Biochemist: How can a binder cover the greasy side chains on a protein's surface while accommodating the charged and polar groups beside them? That is the problem at this site on acetylglutamate kinase from Bacillota.

The target sequence is: MRTLWEQHVAWTRMTIISIAEGLADEEQTTKRLLRNVPDMGAIFRLFYGNQVAARFETLFRDHLVLAAQLVKAAKAGDDAKVAEINKKWYANADELAKFFSSINPYWPENEMKKMLYEHLDMTKAEAIYRLHKDYASDIAAYDRIEQQALAMADMFSQGFMKQFPSAFNA

The starting design, an 84-residue minibinder, is: MTRRERRVIAQIARNVRELARLDPNRFSEEELRRAQADLVRSLLYVLQNADPDDEDARALLLDIADTFQAVRRAYRAAQRRRRQ

In silico complex, binder last:
């Protein structure tokens, strides 16, 4: 799990930079970030089957798309659009937290929601620092985002190990 | 992807195919437990090392998942029989 969550936050940062700086690679960077969806989905498919994996992939893809849309709206200075997308982004986090708690009792909804909100808050701060050319704060924010992502990865991994102990005990 | 990684993935594919052909209810609870752990490790190896656009790799990920589900159903059934 740690490798996938590391890739998630790294490619999210690269996508933010591509959008904020108007780089020609934005489409390709976004495509690479979206690969995270089926990669993580394969793990959910292993443990929970196709229907659960499809639901995860839908919710997680929406999560990534809303993040990219938020950065684009913020770059354009469209405050009304930013507010609209931000509301959808946190509503998506609510749906993710509910989904995770529905499939694994070791992922309580309130704890998942708290971690997701923290992740969203920090990712938003990273994007704002980049858009304002505050590169030192942007880089410091990423260090915190990476640490939190590894904690999230560990929570997901512990939930898998606790729900499926026979799959991890040699 | 290196030549070594390609050979390991090919071996995983062979092992999963053989396991999928067998009736998992004929295995002991311990064999089913070990198979679950092996399938998890196999999935992670393929995810880490295979080309995500490779159709054979994508098919293998699905085969691993299907086989895990069948093995786990048999494992849980074996656990219920032991309790009775």
């Amino acid at each position: 799990m740690r490798t996938l969550w590391e890739q998630h936050v790294a490619w999210t940062r690269m996508t933010i930079i591509s959008i904020a700086e108007g780089l020609a690679d934005e489409e390709q960077t976004t495509k690479r970030l979206l690969r995270n969806v089926p990669d993580m989905g394969a793990i959910f498919r292993l443990f929970y089957g196709n229907q659960v994996a499809a639901r995860f992939e839908t919710l997680f893809r929406d999560h990534l798309v809303l993040a990219a849309q938020l950065v684009k709206a913020a770059k354009a200075g469209d405050d009304a659009k930013v507010a609209e997308i931000n509301k959808k982004w946190y509503a998506n986090a609510d749906e993710l937290a509910k989904f995770f708690s529905s499939i694994n009792p070791y992922w309580p909804e309130n704890e998942m929601k708290k971690m997701l909100y923290e992740h969203l808050d920090m990712t938003k701060a990273e994007a704002i620092y980049r858009l304002h050319k505050d590169y030192a704060s942007d880089i410091a924010a990423y260090d915190r985002i990476e640490q939190q992502a590894l904690a999230m990865a560990d929570m997901f991994s512990q939930g898998f190990m606790k729900q499926f102990p026979s799959a991890f005990n040699a | 992807m290196t030549r070594r990684e390609r050979r390991v993935i090919a071996q995983i594919a062979r092992n999963v195919r053989e396991l999928a052909r067998l009736d998992p209810n004929r295995f002991s609870e311990e064999e089913l437990r070990r198979a679950q752990a092996d399938l998890v490790r196999s999935l992670l190896y393929v995810l880490q090392n295979a080309d995500p656009d490779d159709e054979d790799a994508r098919a293998l990920l699905l085969d691993i998942a299907d086989t895990f589900q069948a093995v786990r159903r048999a494992y849980r059934a074996a656990q219920r029989r032991r309790r009775q």

Structural biologist: None of these binders has been made or assayed, so structures and outcomes alike are predictions.

Biochemist: The first trial pairs Leu47→Glu in binder helix 2 with Ala65→Trp in helix 3. The leucine touches target Ala42 and Ile43, the alanine target Arg45. Does the binder hold on any differently?

Structural biologist: Yes, its predicted hold is far weaker, and no reliable bound arrangement emerges. Burying a carboxylate or crowding in an indole could each be responsible.

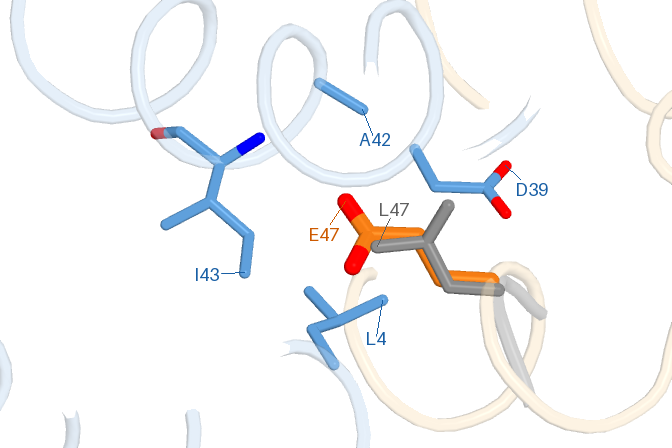
Leu47→Glu overlaid on the earlier pose near target Leu4, Asp39, Ala42 and Ile43, with the old side chain gray, the new orange and the target blue. Here and below, any dashes link polar atoms that lie close in one sampled model; a bond that most other predictions lack is treated as absent in the text.

Biochemist: Binder Arg33, in helix 2, touches target Ser166 and Ala170 and hydrogen-bonds to the target's Asn169 backbone. True or false: Arg33→Val boosts affinity.

Structural biologist: False; predicted affinity stays level. Valine keeps only the Ser166 contact, suggesting that the others contribute little.

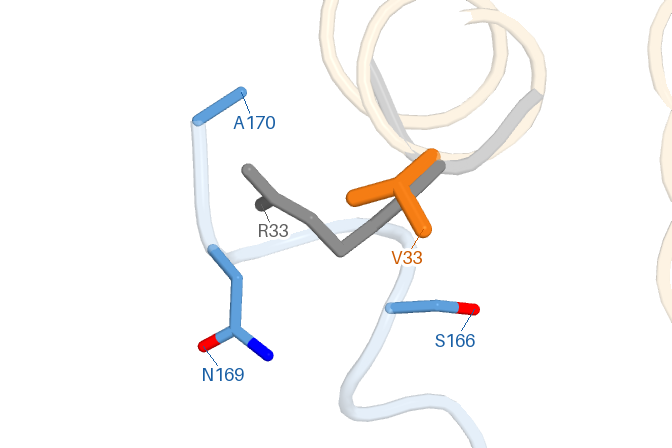
Arg33→Val beside target Ser166, Asn169 and Ala170.

Biochemist: Does Arg33→Met, replacing that same arginine, disrupt association?

Structural biologist: No, modelled association is essentially unaffected. Methionine also touches only target Ser166, so the positive charge seems dispensable.

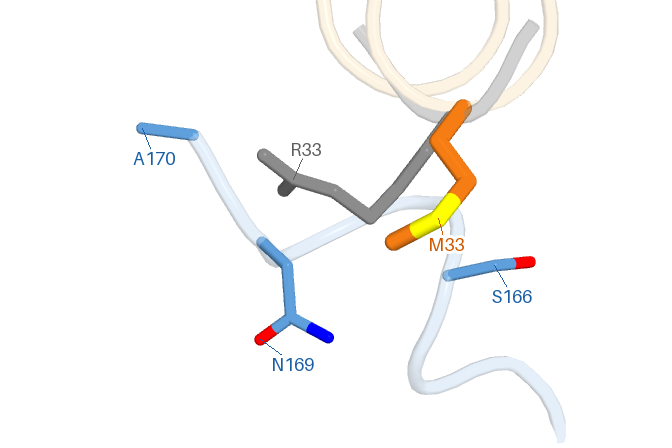
Arg33→Met beside target Ser166, Asn169 and Ala170.

Biochemist: Characterise Gln36→Leu with Ile64→Leu. The helix 2 glutamine hydrogen-bonds to target Ser166 and touches target Ala167; the helix 3 isoleucine grazes target Leu46.

Structural biologist: Unfavourable: predicted binding suffers greatly. The leucines keep the Ala167 and faint Leu46 contacts, but the hydrogen bond disappears. That loss is a plausible cause, though neither substitution is isolated.

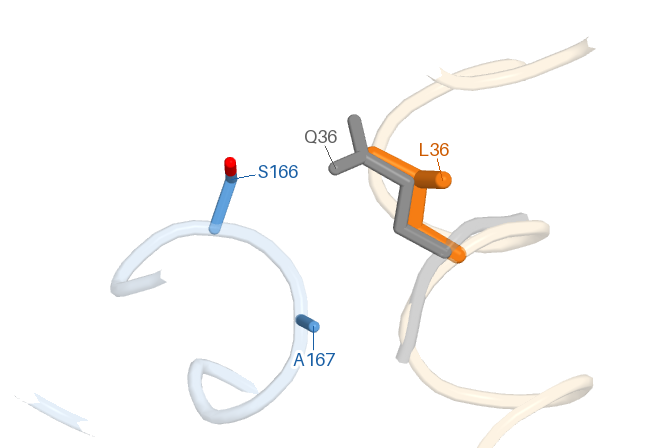
Gln36→Leu beside target Ser166 and Ala167.

Biochemist: Binder Leu44, in helix 2, scarcely reaches target Ile43. If we swap in Leu44→Phe, does the hold change?

Structural biologist: Yes, it is predicted to hold on better. The larger ring rests against target Ile43, probably covering more nonpolar surface. This becomes the working design, the basis for further substitutions.

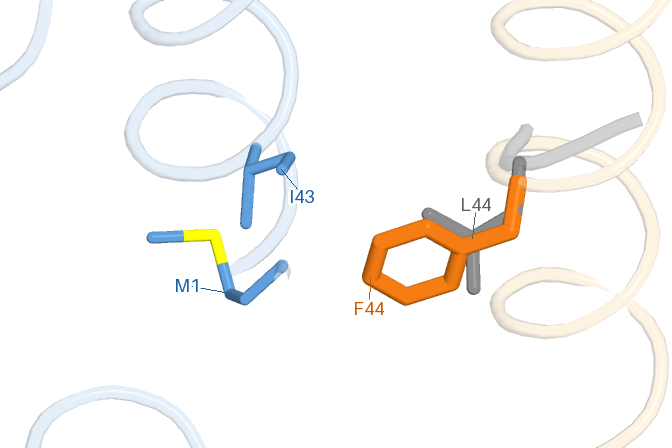
Leu44→Phe beside target Met1 and Ile43.

Biochemist: In binder helix 3, Gln69 hydrogen-bonds to the backbone of target Leu46 and Phe47, while Arg72 touches target Phe164 and hydrogen-bonds to target Ser166. True or false: Gln69→Leu with Arg72→Trp boosts affinity.

Structural biologist: False; predicted affinity falls steeply, and the binder cannot be placed with confidence. Leucine's side chain cannot make those backbone bonds and tryptophan may fit poorly, but their effects are inseparable here.

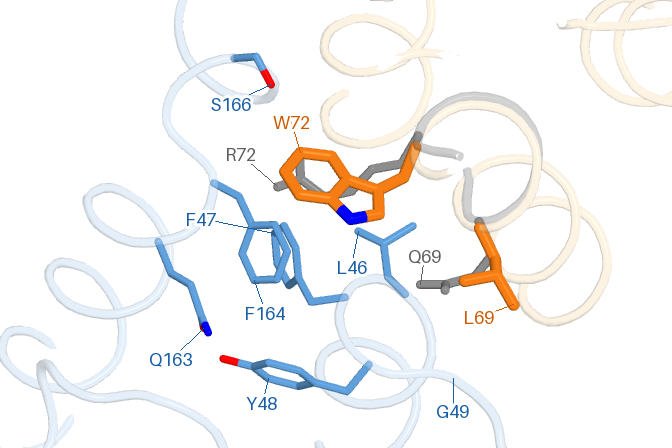
Gln69→Leu and Arg72→Trp near target Leu46, Phe47, Phe164 and Ser166.

Biochemist: Binder Pro52, in a loop, lies against target Arg35. Does Pro52→Gly disrupt association?

Structural biologist: No, modelled association is promoted, and the working design takes the glycine. It only brushes Arg35, while binder Leu47 gains contact with target Asp39. A more flexible loop may let the helices settle better.

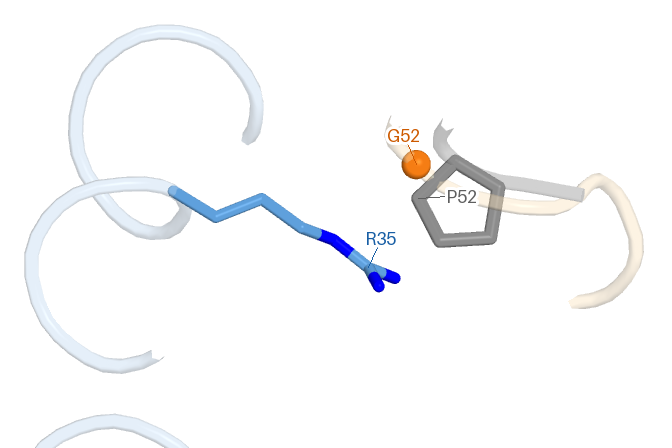
Pro52→Gly beside target Arg35.

Biochemist: Characterise Leu43→Lys in helix 2, where the leucine nestles against target Ile43 and Leu46.

Structural biologist: Unfavourable: computed binding suffers severely, leaving no dependable model of the complex. Stripping water from a charged amine between those hydrophobic residues is probably too costly.

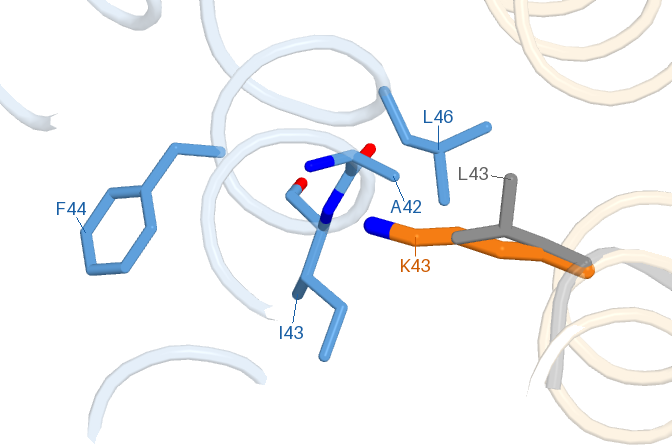
Leu43→Lys overlaid on the earlier pose near target Ala42, Ile43, Phe44 and Leu46.

Biochemist: Binder Arg33 now touches just target Ser166, and Phe68 in binder helix 3 meets target Leu46, Phe47 and Ala167. With Arg33→Glu and Phe68→Gly, is the hold different?

Structural biologist: Yes, it loses much of its predicted hold. Glycine only grazes target Leu46. Binder Gln36 also loses its hydrogen bond, and binder Arg58 its salt bridge to target Asp39. I suspect the missing ring, although the new negative charge could contribute.

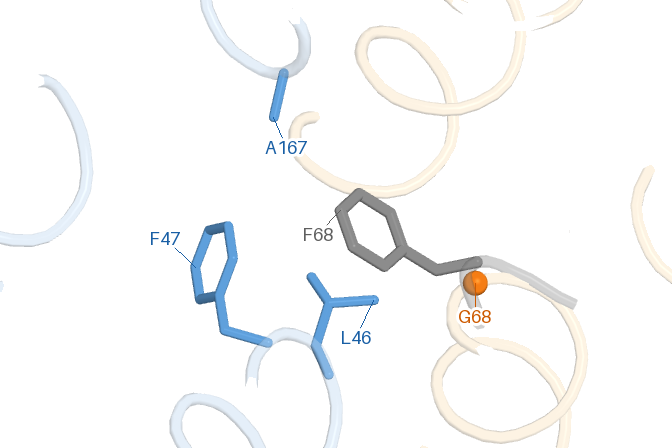
Phe68→Gly beside target Leu46, Phe47 and Ala167.

Biochemist: Binder Gln48, in helix 2, brushes target Thr3, and binder Arg72 still engages target Phe164 and Ser166. True or false: Gln48→Asp with Arg72→Tyr boosts affinity.

Structural biologist: True, predicted affinity goes up, and both enter the working design. Aspartate still only brushes Thr3; tyrosine keeps the Phe164 contact but loses the Ser166 hydrogen bond. Aromatic packing may help, but the credit belongs to the pair.

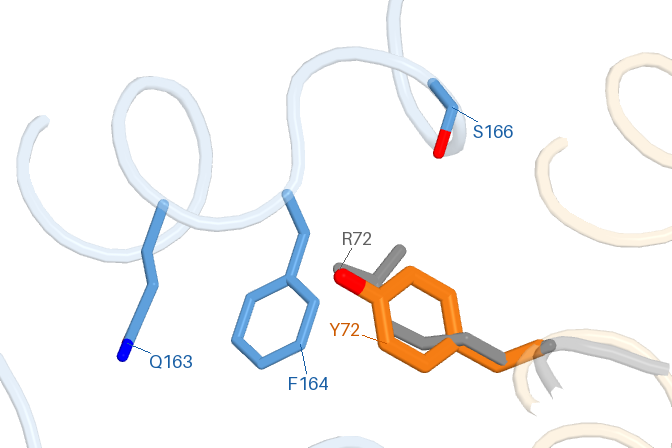
Arg72→Tyr beside target Gln163, Phe164 and Ser166.

Biochemist: Does Phe68→Glu alone, replacing the ring against target Leu46, Phe47 and Ala167, disrupt association?

Structural biologist: Yes, modelled association is badly disrupted. Glutamate retains only Leu46, and binder Val40 loses contact with target Phe168. As the glycine variant also suggests, this patch appears to need a large nonpolar partner.

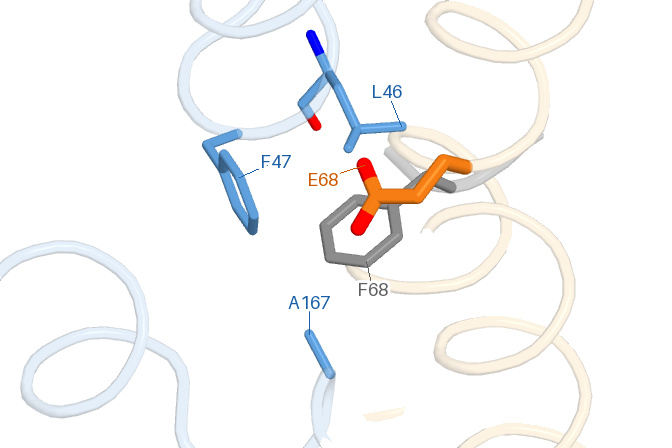
Phe68→Glu beside target Leu46, Phe47 and Ala167.

Biochemist: Characterise Asp48→Gln with Gln69→His. The aspartate grazes target Thr3; the glutamine bonds to the target's Leu46 and Phe47 backbone and touches its Gly49.

Structural biologist: Unfavourable: predicted binding suffers. Binder residue 48 remains marginal. Histidine bonds to the backbone of target Arg45, Leu46 and Gly49 and touches target Tyr48 and Gly49, but loses the Phe47 bond. Geometry may matter more than added contacts, or losing the aspartate may hurt.

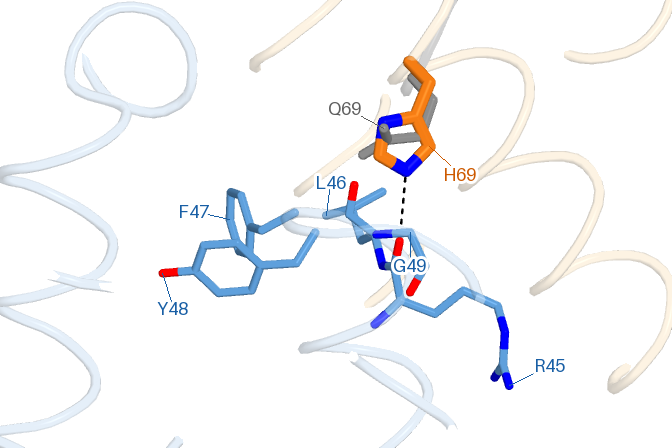
Gln69→His beside target Arg45, Leu46, Phe47, Tyr48 and Gly49.

Biochemist: Binder Leu62, in helix 3, leans on target Arg45. If we swap in Leu62→Val, does it hold differently?

Structural biologist: Not really; the prediction is much as before. Valine still reaches Arg45, so the shorter side chain apparently suffices.

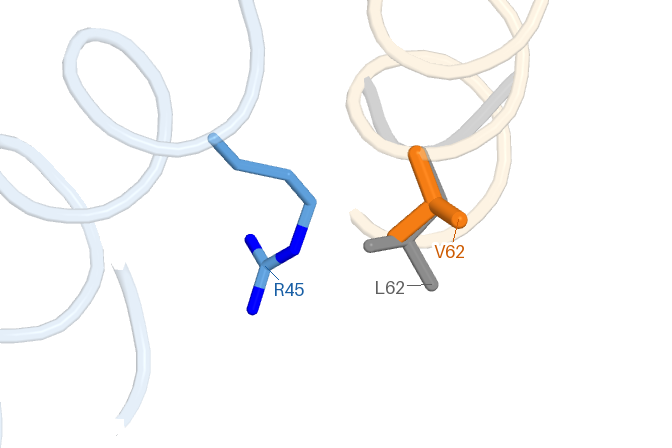
Leu62→Val beside target Arg45.

Biochemist: True or false: Asp48→Glu, where the aspartate skims target Thr3, boosts affinity.

Structural biologist: False; computed affinity stays level. Glutamate keeps the charge and the glancing contact, so length seems unimportant.

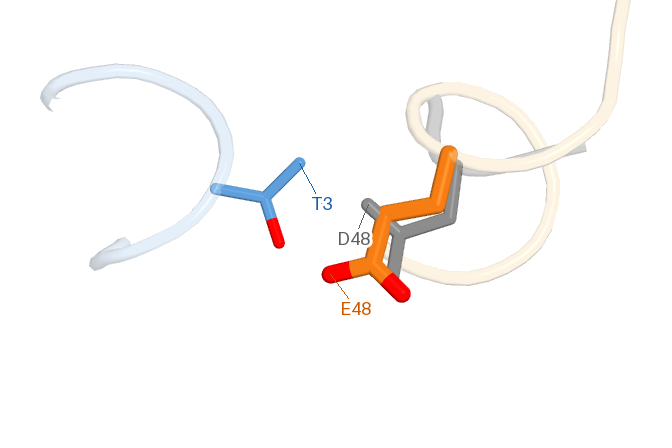
Asp48→Glu beside target Thr3.

Biochemist: Binder Tyr75, in helix 3, rests on target Ser166. Does Tyr75→Phe disrupt association?

Structural biologist: No, predicted association is about the same. The ring keeps that contact, implying that the hydroxyl adds little.

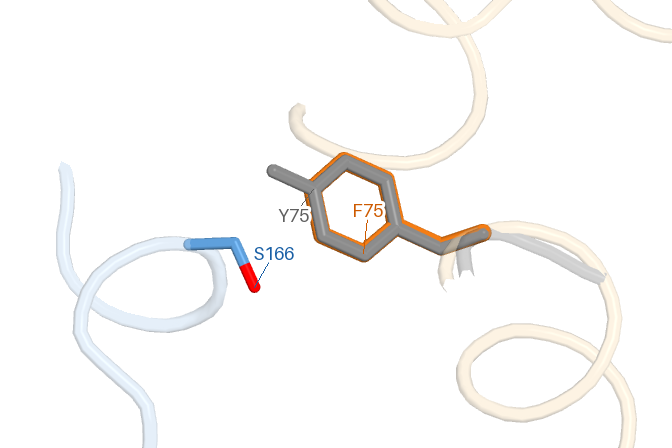
Tyr75→Phe beside target Ser166.

Biochemist: Characterise Glu55→Pro in helix 3, where the glutamate has no consistent target contact.

Structural biologist: Neutral: modelled binding is practically unaltered. Proline makes no steady contact either, though binder Leu47 loses touch with target Ala42. Sitting early in the helix may make proline tolerable.

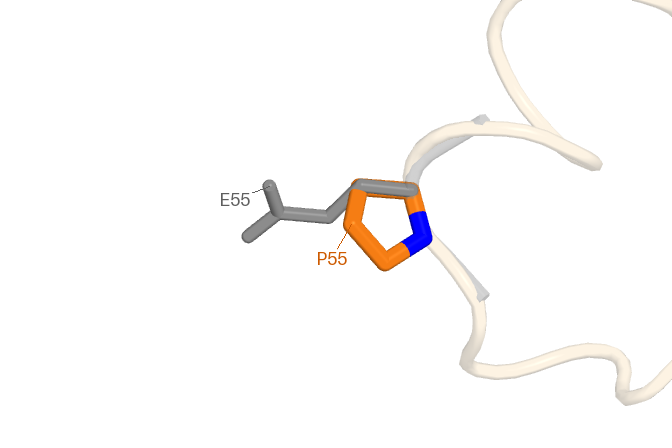
Glu55→Pro, with no target residue close enough to draw.

Biochemist: Binder Leu47 touches target Asp39, Ala42 and Ile43. Does swapping in Leu47→Ile change the hold?

Structural biologist: Not really; the expected hold is similar. Isoleucine keeps those contacts and adds target Leu4, apparently doing the same hydrophobic job.

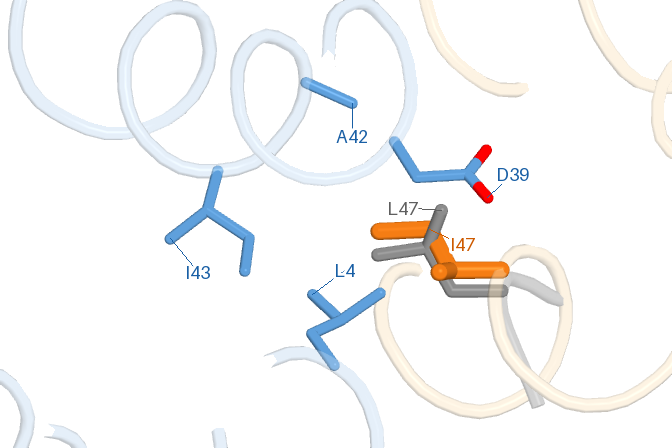
Leu47→Ile beside target Leu4, Asp39, Ala42 and Ile43.

Biochemist: Which design comes out best overall?

Structural biologist: The working design carrying Leu44→Phe, Gln48→Asp, Pro52→Gly and Arg72→Tyr. It is predicted to bind far better than the start, with a confidently modelled interface.

Its sequence is: MTRRERRVIAQIARNVRELARLDPNRFSEEELRRAQADLVRSLFYVLDNADGDDEDARALLLDIADTFQAVYRAYRAAQRRRRQ

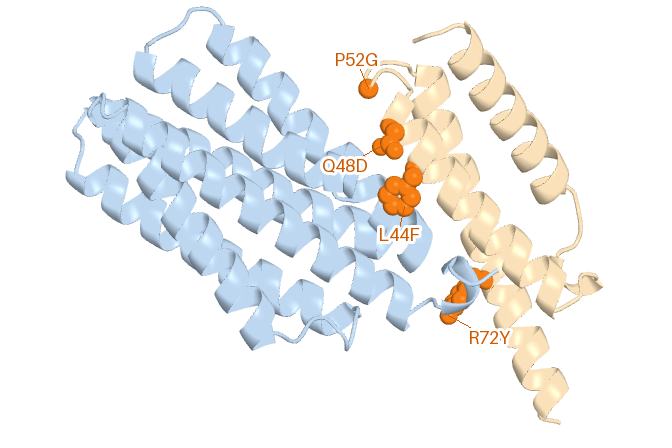
The final complex, with the target pale blue, the binder pale orange and side chains that differ from the start as orange spheres.

Biochemist: So what does this target want from a binder?

Structural biologist: The predictions favour a hydrophobic centre, with binder Val40, Leu43, Phe44, Leu47 and Phe68 covering target Ile43, Leu46, Phe47 and their neighbours. Phenylalanine suits binder positions 44 and 68, and either leucine or isoleucine suits 47.

Around that centre, they favour keeping binder Gln36 and Gln69 for hydrogen bonds to target Ser166 and the target backbone, and pairing binder Tyr72 with an acidic residue at 48, although this evidence comes from combined substitutions. Glycine suits the binder loop at 52, while positions 33, 55, 62 and 75 tolerate the single changes tried.

Avoid charge at binder positions 43 and 68, and probably 47, and be wary of removing the ring at 68 or trading the hydrogen-bonding glutamines for leucine.